# Working around a phenylalanine: a minibinder against a bacterial core-binding domain

The most distinctive residue of this site is a phenylalanine in the loop just after a short target strand. The target is the core-binding (CB) domain-containing protein from Bacteria, and the binder is a minibinder of 69 residues. Structures and outcomes here are all computed, none measured in a laboratory, so every binding effect is a model's prediction.

Target sequence: MMKNTRKVIVFPTVADPSVEDVLTEFLKDQQRRLRTRTYHRYEEVIDLLRHCLNGYGYHDLDNSSEVALYEKLYFQKNLEFCFIFGPDKILPSLGNFLNYFMIRKVMASEALLQATGTVVKKLIKWLEDRGYVDREQALRSTRIASEAARELPAAERLARLLYEYAQHHAPRYWTSELDDYFTIEKVSAGVLLLSGAGSSGLVEVRVPKEITDHCRVGWQVNLLLGKTRNGWCILETGNVYPS

Starting binder sequence: SLKYINANLSELLRELKKLIPEYYLSLFSQEMKEAEGKDIKYAIEEKKDKVIVYVIAEGEDWEFIIPSR

In silico complex, binder last:
């Protein structure tokens, strides 16, 4: 006769409120104050943030118990990050959202990047007002969002200017190529000094003064360069990334 | 003073659906997968912030502590 031994299973606690609860609350509050067209823009940005957190938020987990919780619920039960964790996980992910996800995964337009900056700044202030984050966290995150709101649309503008220049001025003949994500090391009127992984030194590229006026040291530009008798010239262009 | 109810897993899941969030219901269903289609005895205690589910199935005695909202 075996003793009846009770097996106790304690289900893990998810955050209350969760990120999903908090983002939904934010959108409800915005819906009350905003016209429908503006609200749908907020809804779009928050949906993108939700996707970013669900796909990449686990990189910001601080300890082994959070990692274990995520692994159990996400991989075994297909429960997403935004339902598992609370609002303290939002601000640490904003830099990745703005500077990586919106650029490289969404490939957002200048207009969407500008709207994203506005919505994110509103979200940070709202989170502070509701007591979900403290003032110091809100200030640091607002500085990140304000810089991104300024720099990301400006980088997209530079990318467009470079593309338009290359479409009209690419050389017909060249002898060798460099295809890289070049870092802008120095900007002078009509001249860029670039560095890349595939070059042993600085590469000089001449462009109109209008283009150099939109360049910033430390930014990366994706370029295909061709060597001509007049030096390195732009053949093709890609994205521009702020530092 | 638990009063057990004779049932099957489907009947227990129907009652739990009223008491716990869907994602915990899914976890519970997976834990009890081997009891599917078999006779069970169960009791439920509702607390302020959790639900405790007791299950007797095939000679095994289980206690599940499930957060509720």
């Amino acid at each position: 006769m075996m003793k009846n031994t009770r097996k106790v299973i304690v289900f893990p606690t998810v955050a209350d409120p969760s990120v999903e609860d908090v983002l939904t609350e934010f959108l409800k509050d915005q819906q009350r104050r905003l016209r429908t067209r503006t609200y749908h823009r907020y809804e779009e940005v928050i949906d993108l943030l939700r996707h970013c957190l669900n796909g990449y938020g686990y990189h910001d987990l601080d300890n082994s118990s959070e990692v274990a919780l995520y692994e159990k619920l996400y991989f075994q039960k297909n429960l997403e990050f935004c339902f598992i964790f609370g609002p303290d996980k939002i601000l640490p992910s904003l830099g990745n959202f703005l500077n990586y996800f919106m650029i490289r995964k969404v490939m957002a337009s200048e207009a969407l990047l500008q709207a994203t900056g506005t919505v994110v700044k509103k979200l940070i202030k709202w989170l502070e007002d509701r007591g979900y984050v403290d003032r110091e966290q809100a200030l640091r995150s607002t500085r990140i969002a304000s810089e991104a709101a300024r720099e990301l649309p400006a980088a997209e503008r530079l990318a467009r200017l470079l593309y338009e220049y290359a479409q009209h001025h690419a050389p017909r003949y060249w002898t060798s190529e460099l295809d890289d994500y070049f870092t802008i090391e120095k900007v002078s009127a009509g001249v860029l000094l670039l560095s890349g992984a595939g070059s042993s030194g600085l590469v000089e590229v001449r462009v109109p003064k209008e283009i150099t006026d939109h360049c910033r040291v430390g930014w990366q530009v994706n370029l295909l360069l061709g060597k001509t008798r007049n030096g390195w010239c732009i053949l093709e262009t890609g994205n521009v990334y702020p530092s | 003073s638990l009063k057990y109810i004779n049932a099957n897993l489907s009947e227990l899941l129907r009652e739990l659906k009223k008491l716990i969030p869907e994602y915990y219901l899914s976890l519970f269903s997976q834990e009890m997968k081997e009891a599917e289609g078999k006779d069970i005895k169960y009791a439920i205690e509702e607390k302020k912030d959790k639900v405790i589910v007791y299950v007797i199935a095939e000679g095994e005695d289980w206690e599940f502590i499930i957060p509720s909202r």

That phenylalanine is the target's F11. In the starting model, two parts of the binder meet around it. Helix 2 brings Y24, L27, F28 and E31, while strand 4 brings F64, I66 and P67. Strand 4 also runs alongside the target strand K7 to V10, pairing backbone to backbone. At one end of the site lie the target's positive R6 and K7; at the other, a greasy patch formed by V14, L79 and F83.

Each trial is compared with the reference, the best design so far. Its mutations are carried forward only if the result becomes the new reference.

## Trial 1: F28M, D61Y, I65V, R69M

In the binder, F28 on helix 2 packs against the target's F11. On strand 4, D61 forms a salt bridge with R6 and a backbone hydrogen bond with K7, while I65 pairs with I9 and F11 through its backbone and rests its side chain on V10. R69, near the end of the chain, only grazes D16.

The combination is a much poorer predicted binder, and the reference stays as it was. The model gives no dependable placement, so there are no new contacts to read. D61Y removes a negative charge facing R6, which may contribute, but four mutations arrive together and none can be singled out.

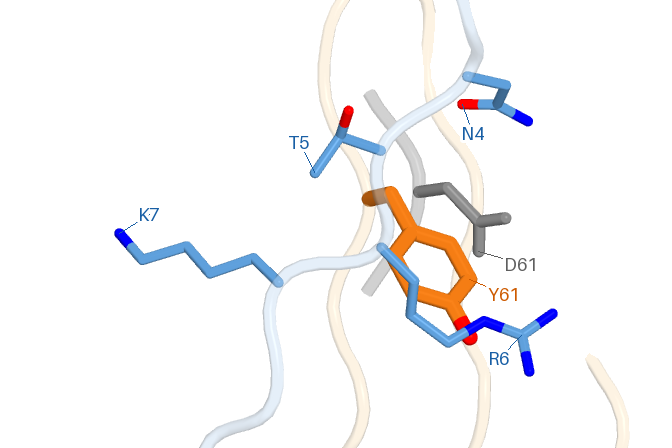
D61Y near target residues N4, T5, R6 and K7, with the old side chain gray, the new one orange and the target blue; the variant is laid onto the earlier pose. The close-ups each come from a single predicted structure, whose polar contacts are dashed; a bond that most other predictions lack is treated as absent in the text.

## Trial 2: E31Y

E31 sits on helix 2, where it packs on the target's F11. The mutation replaces an acid with a large aromatic residue.

Predicted affinity is essentially unchanged, and the reference keeps E31. Y31 reaches I9 as well as F11 and forms a hydrogen bond to K77, but the binder's Y23 loses its contact with L79. The gain and the loss may roughly cancel.

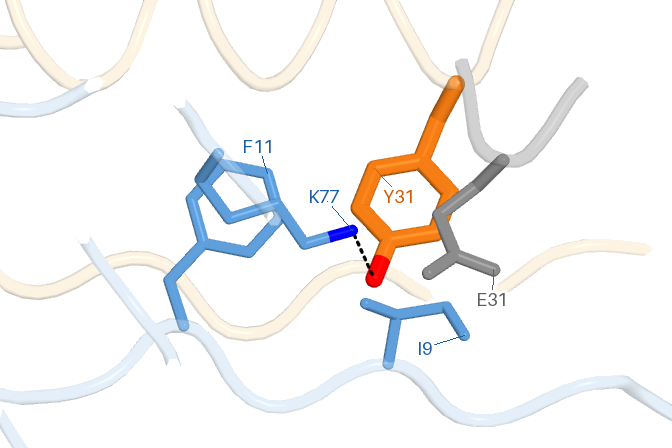
E31Y beside target residues I9, F11 and K77.

## Trial 3: Y23A, F64Y

Y23 on helix 2 covers the target's V14 and L79. F64 on strand 4 lies against I9 and F11. One mutation removes a large ring; the other adds a hydroxyl to one.

The modelled interface improves, and both mutations enter the new reference. A23 now touches F83 instead of V14 and L79, while Y64 keeps both of its predecessor's partners. Nearby, E22 gains F83, L27 gains L79 and I65 gains V8, though P67 loses T13. The smaller A23 may let its neighbors settle closer, but the trial doesn't separate its effect from that of F64Y.

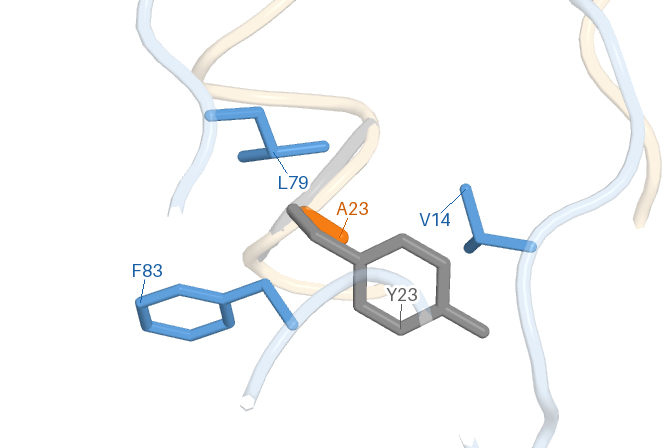
Y23A near target residues V14, L79 and F83, with the old binder laid onto the new pose.

## Trial 4: L27V

L27, on helix 2, touches four target residues: F11, L73, K77 and L79. Valine is also greasy, but shorter.

Predicted binding is far weaker, so L27 stays in the reference. The model finds no reliable pose. With only one mutation in play, the loss belongs to it, and the likely reason is that valine is too small to fill leucine's place among those four residues.

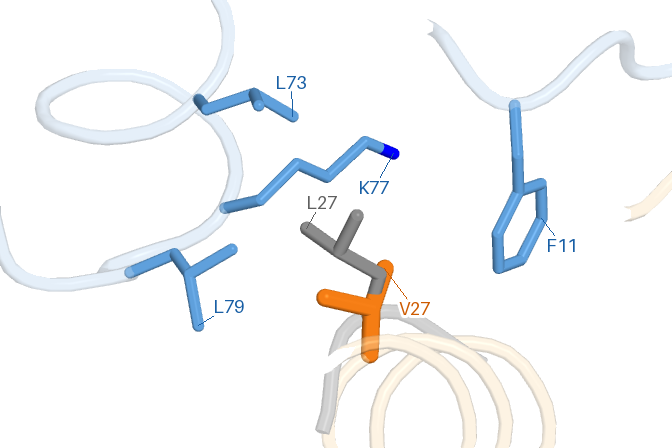
L27V among target residues F11, L73, K77 and L79.

## Trial 5: S26F

S26 is a small polar residue on helix 2 that has only a marginal contact with the target's L79.

This variant is a better predicted binder and becomes the new reference. F26 packs on N78 and L79, and neighboring A23 picks up L79 too. A broad aromatic side chain probably covers greasy surface that serine left exposed.

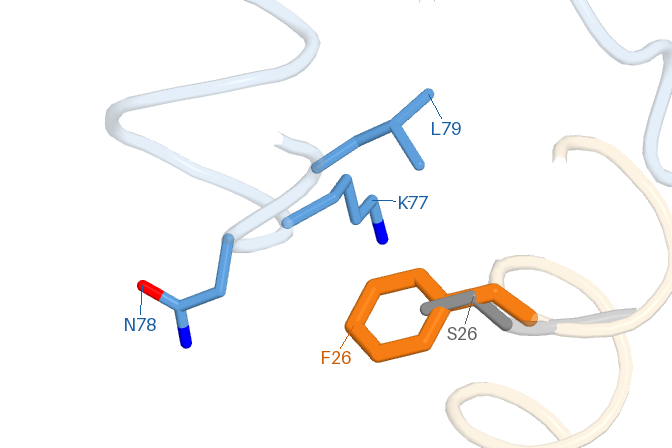
S26F beside target residues K77, N78 and L79.

## Trial 6: A23M, E31A, E60Q, D61P

In the reference, A23 touches the target's L79 and F83, and E31 packs on F11 while forming a salt bridge with K77. On strand 4, E60 has no steady contact with the target, whereas D61 holds R6 by charge and K7 through its backbone.

Predicted affinity falls steeply, and none of the four mutations is kept. No trustworthy docked arrangement emerges. Proline at 61 removes the acid facing R6 and suits a paired strand poorly, a plausible problem, but the other three changes could matter as well.

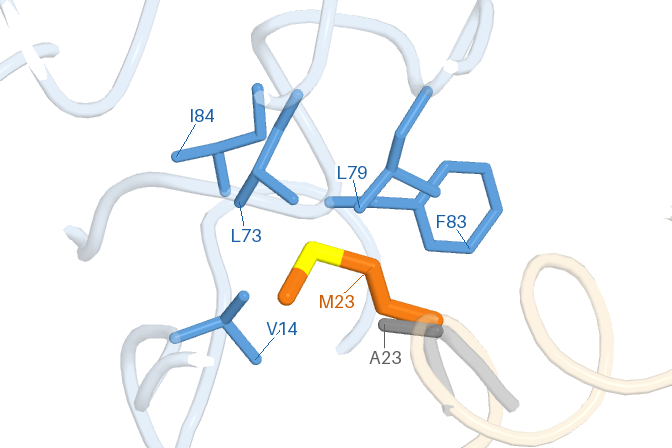
A23M near target residues V14, L73, L79, F83 and I84, with the variant laid onto the earlier pose.

## Trial 7: Y4R, E31A, E60D, R69H

Y4, in a loop near the start of the binder, forms a hydrogen bond to the target's R6. E31 still packs on F11 and pairs with K77. E60 makes no steady contact, and R69 lies only loosely near D16.

The set is a much poorer predicted binder, and the reference is unchanged. Again the model can't place the binder with confidence. Y4R would bring a positive charge toward the positive R6, which may hurt. E31A has now appeared in two sets, each time with other mutations, so its own effect remains open.

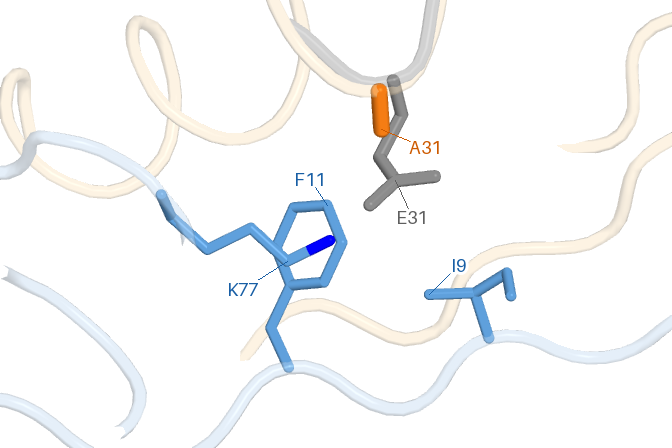
E31A near target residues I9, F11 and K77, with the variant laid onto the earlier pose.

## Trial 8: F28I, E31Y, K50R, I66M

F28 and E31 on helix 2 both pack on the target's F11, and E31 also forms the salt bridge with K77. I66 on strand 4 touches F11 too. K50, on strand 3, has no steady target contact.

Predicted binding is stronger, and all four mutations join the reference. I28 and M66 keep their hold on F11, Y31 spreads over I9, F11 and K77, and R50 still touches nothing steadily. Elsewhere, A23 gains V14, E60 gains a salt bridge with K7, and P67 exchanges F11 for T13; Y4 loses R6 and I65 loses V8. The wider reach of Y31 may help, although E31Y alone made no difference in an earlier reference.

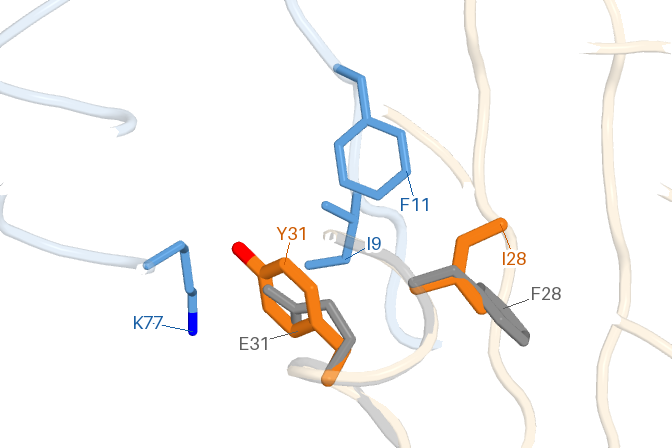
E31Y and F28I around target residues I9, F11 and K77.

## Trial 9: L13K

L13 lies on helix 1 and has no steady contact with the target. The mutation puts a positive charge in place of a greasy side chain.

The modelled interface deteriorates badly, and L13 remains. No dependable pose is found. Interface contacts can't explain this; leucine may instead help hold the binder's own fold together, where a charge would be unwelcome.

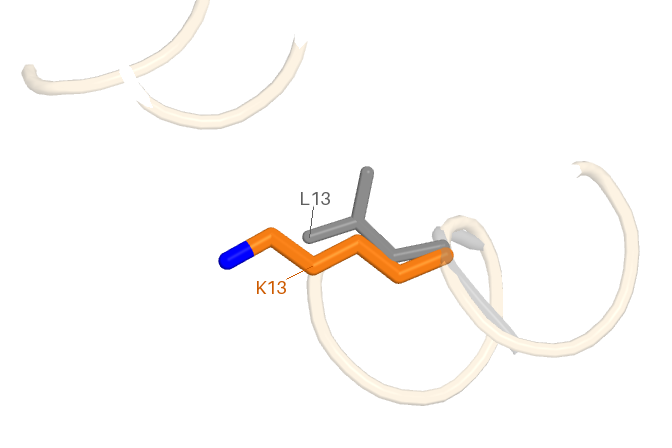
L13K on the binder, laid onto the earlier pose, with no target residue close enough to be drawn.

## Trial 10: P21D, Y31V

P21, in the loop before helix 2, packs on the target's D16. Y31 lies across I9, F11 and K77.

The pair is a far poorer predicted binder, and both old residues stay. The model offers no firm placement. P21D would set one negative charge near another, while Y31V gives up a large aromatic surface; either could contribute, and the trial can't divide the blame.

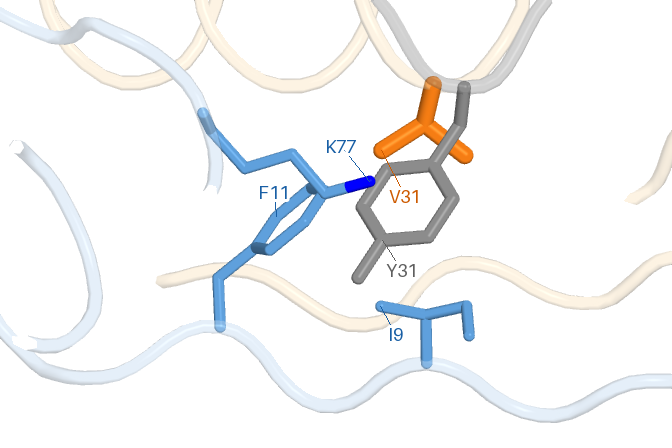
Y31V near target residues I9, F11 and K77, with the variant laid onto the earlier pose.

## Trial 11: A23V, Y31A

A23 nestles against the target's V14, L79 and F83, and Y31 still covers I9, F11 and K77. Here one side chain grows slightly and the other shrinks a great deal.

Predicted affinity drops sharply, leaving the reference in place. V23 keeps V14 and L79 but loses F83, and A31 has no steady contact at all. E22 also loses F83 and P67 loses T13, while I65 gains V8. The missing aromatic surface at 31 is a likely factor, though A23V may share in the loss.

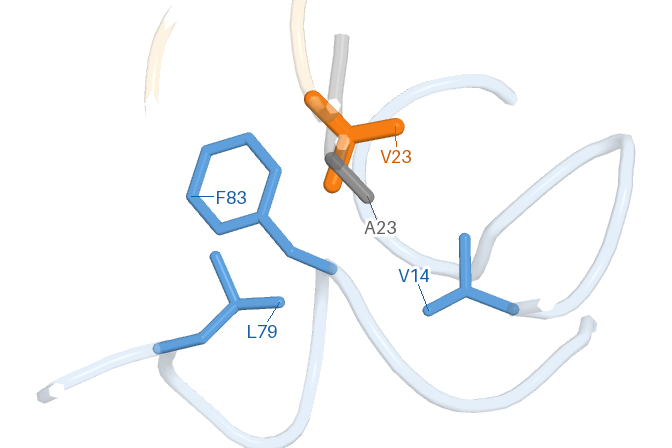
A23V beside target residues V14, L79 and F83.

## Trial 12: D61K

D61 packs on the target's R6 and forms a backbone hydrogen bond with K7. The mutation reverses its charge.

The result is a much weaker predicted binder, and D61 is retained. The binder adopts a different pose in which K61 has no steady target contact. Since this is a lone mutation, a natural inference is that a positive side chain is repelled by R6 and K7.

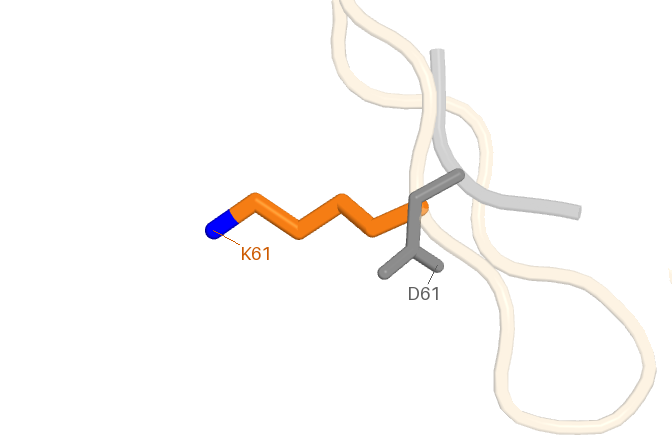
D61K, with the old binder laid onto the new pose and no target residue close enough to be drawn.

## Trial 13: A23M, F26Y, D61E, E63A

A23 touches V14, L79 and F83; F26 packs on N78 and L79. On strand 4, D61 meets R6 and K7, while E63 forms a salt bridge with R6, packs on V8 and pairs with K7 and I9 through its backbone.

Predicted binding is far weaker, and the reference stands. The binder moves to other target residues: M23 meets Y163, and Y26 packs around L224, E236, T237 and G238 with a hydrogen bond to D179. E61 touches nothing steadily and A63 only brushes K105. Losing the acid at 63 may loosen the grip on R6, but the four changes can't be separated.

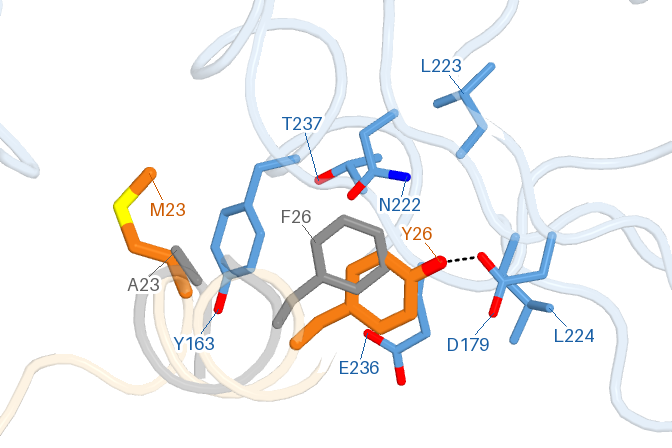
F26Y and A23M near target residues Y163, D179, N222, L223, L224, E236 and T237, with the old binder laid onto the new pose.

## Trial 14: A7G

A7 is on strand 1, away from the target. The mutation removes only a methyl group.

Even so, this is a much poorer predicted binder, and A7 stays. The pose changes, and G7 has no steady target contact either. The contacts don't explain the result; glycine's extra flexibility may unsettle the binder's own strand.

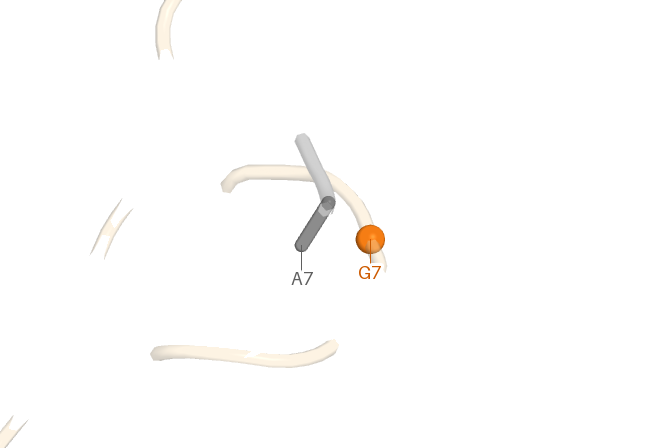
A7G, with the old binder laid onto the new pose and no target residue close enough to be drawn.

## Trial 15: E22H

E22, near the start of helix 2, packs on the target's F83.

Predicted affinity falls heavily, so E22 is kept. The pose shifts: H22 has no steady contact, and both A23 and L27 let go of L79. These losses describe the damage but not why histidine causes it.

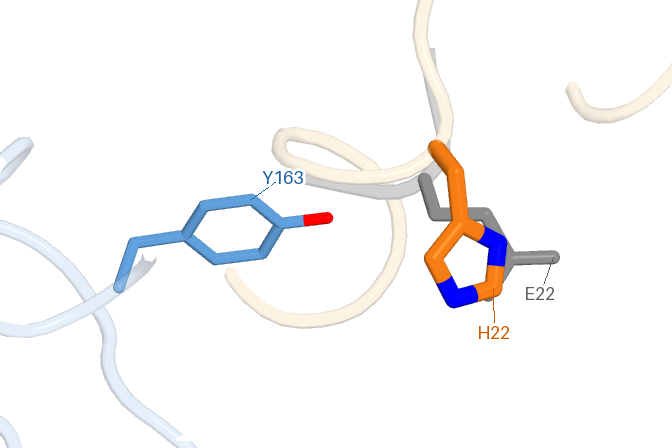
E22H near target residue Y163, with the old binder laid onto the new pose.

## Trial 16: Y24F

Y24 packs on F11 and V14, and its side chain forms hydrogen bonds to the target's backbone at P12 and V14. Phenylalanine keeps the ring but lacks the hydroxyl.

The modelled interface deteriorates severely, and Y24 remains. No reliable pose survives. As the only mutation, it suggests that the ring alone isn't enough and that the hydroxyl's hydrogen bonding matters here.

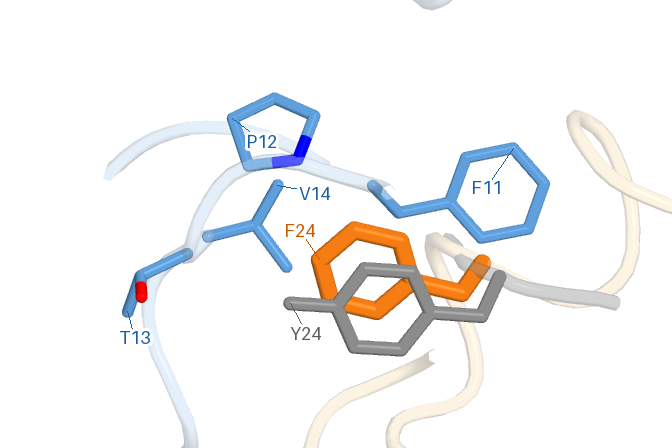
Y24F near target residues F11, P12, T13 and V14, with the variant laid onto the earlier pose.

## Trial 17: F26E, Y31F, D61E, M66V

F26 packs on N78 and L79, Y31 on I9, F11 and K77, and M66 on F11. D61 packs on R6 and pairs with K7 through its backbone.

Together these mutations make a far poorer predicted binder, and none is adopted. The model settles on no dependable pose. F26E would put a charge against greasy L79, a reasonable suspect, but the effects of the other three remain unresolved.

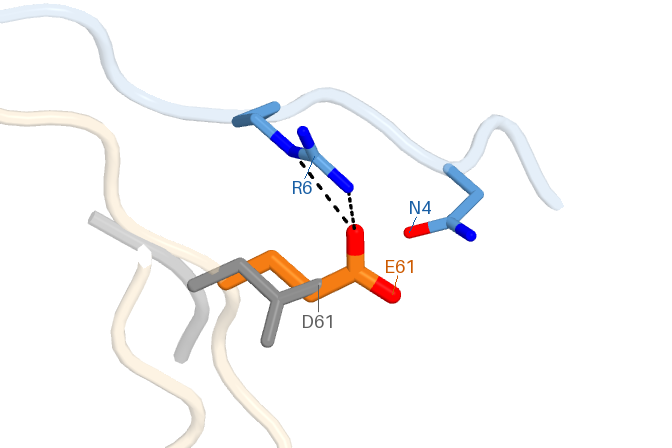
D61E near target residues N4 and R6.

## The final design

The best design overall is the one from trial 8. It combines Y23A, S26F, F28I, E31Y, K50R, F64Y and I66M, and is a far better predicted binder than the starting design.

Final binder sequence: SLKYINANLSELLRELKKLIPEAYLFLISQYMKEAEGKDIKYAIEEKKDRVIVYVIAEGEDWEYIMPSR

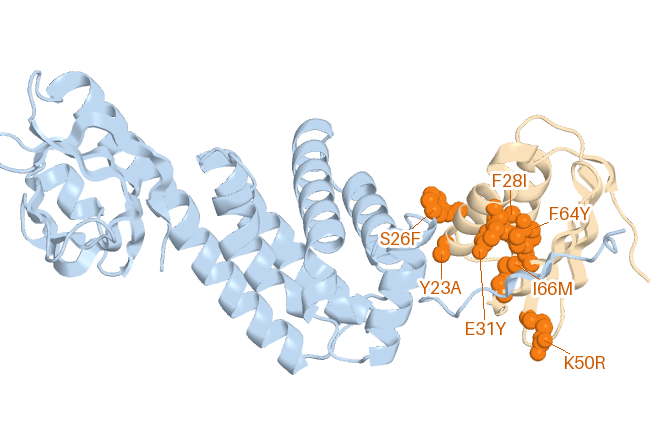
The whole final complex, with the target pale blue, the binder pale orange and the side chains that differ from the start shown as orange spheres.

## What this target wants from a binder

The predictions favor a helix and a strand that close around F11. On the helix, position 27 needs leucine's full size, and position 24 needs tyrosine's hydroxyl as well as its ring; both lessons come from single mutations. Position 26 gains from an aromatic phenylalanine over L79. Position 23 seems to favor small alanine, since larger methionine and valine appear only in losing sets, always with other changes. At 31, tyrosine and glutamate are both workable, while the evidence against alanine, valine and phenylalanine is likewise mixed with other mutations. Position 28 tolerates phenylalanine or isoleucine against F11.

On the strand, the predictions favor acids facing R6 and K7. Lysine at 61 is clearly disfavored; glutamate there appears only in losing sets, so charge alone may not suffice. E63 offers both a salt bridge and backbone pairing, though its replacement was never tested alone. Position 64 accepts phenylalanine or tyrosine, and 66 accepts isoleucine or methionine.

Finally, avoid judging a residue by its target contacts alone. L13K and A7G both weaken predicted binding sharply from positions that don't touch the target, and E22H does so from the edge of the site.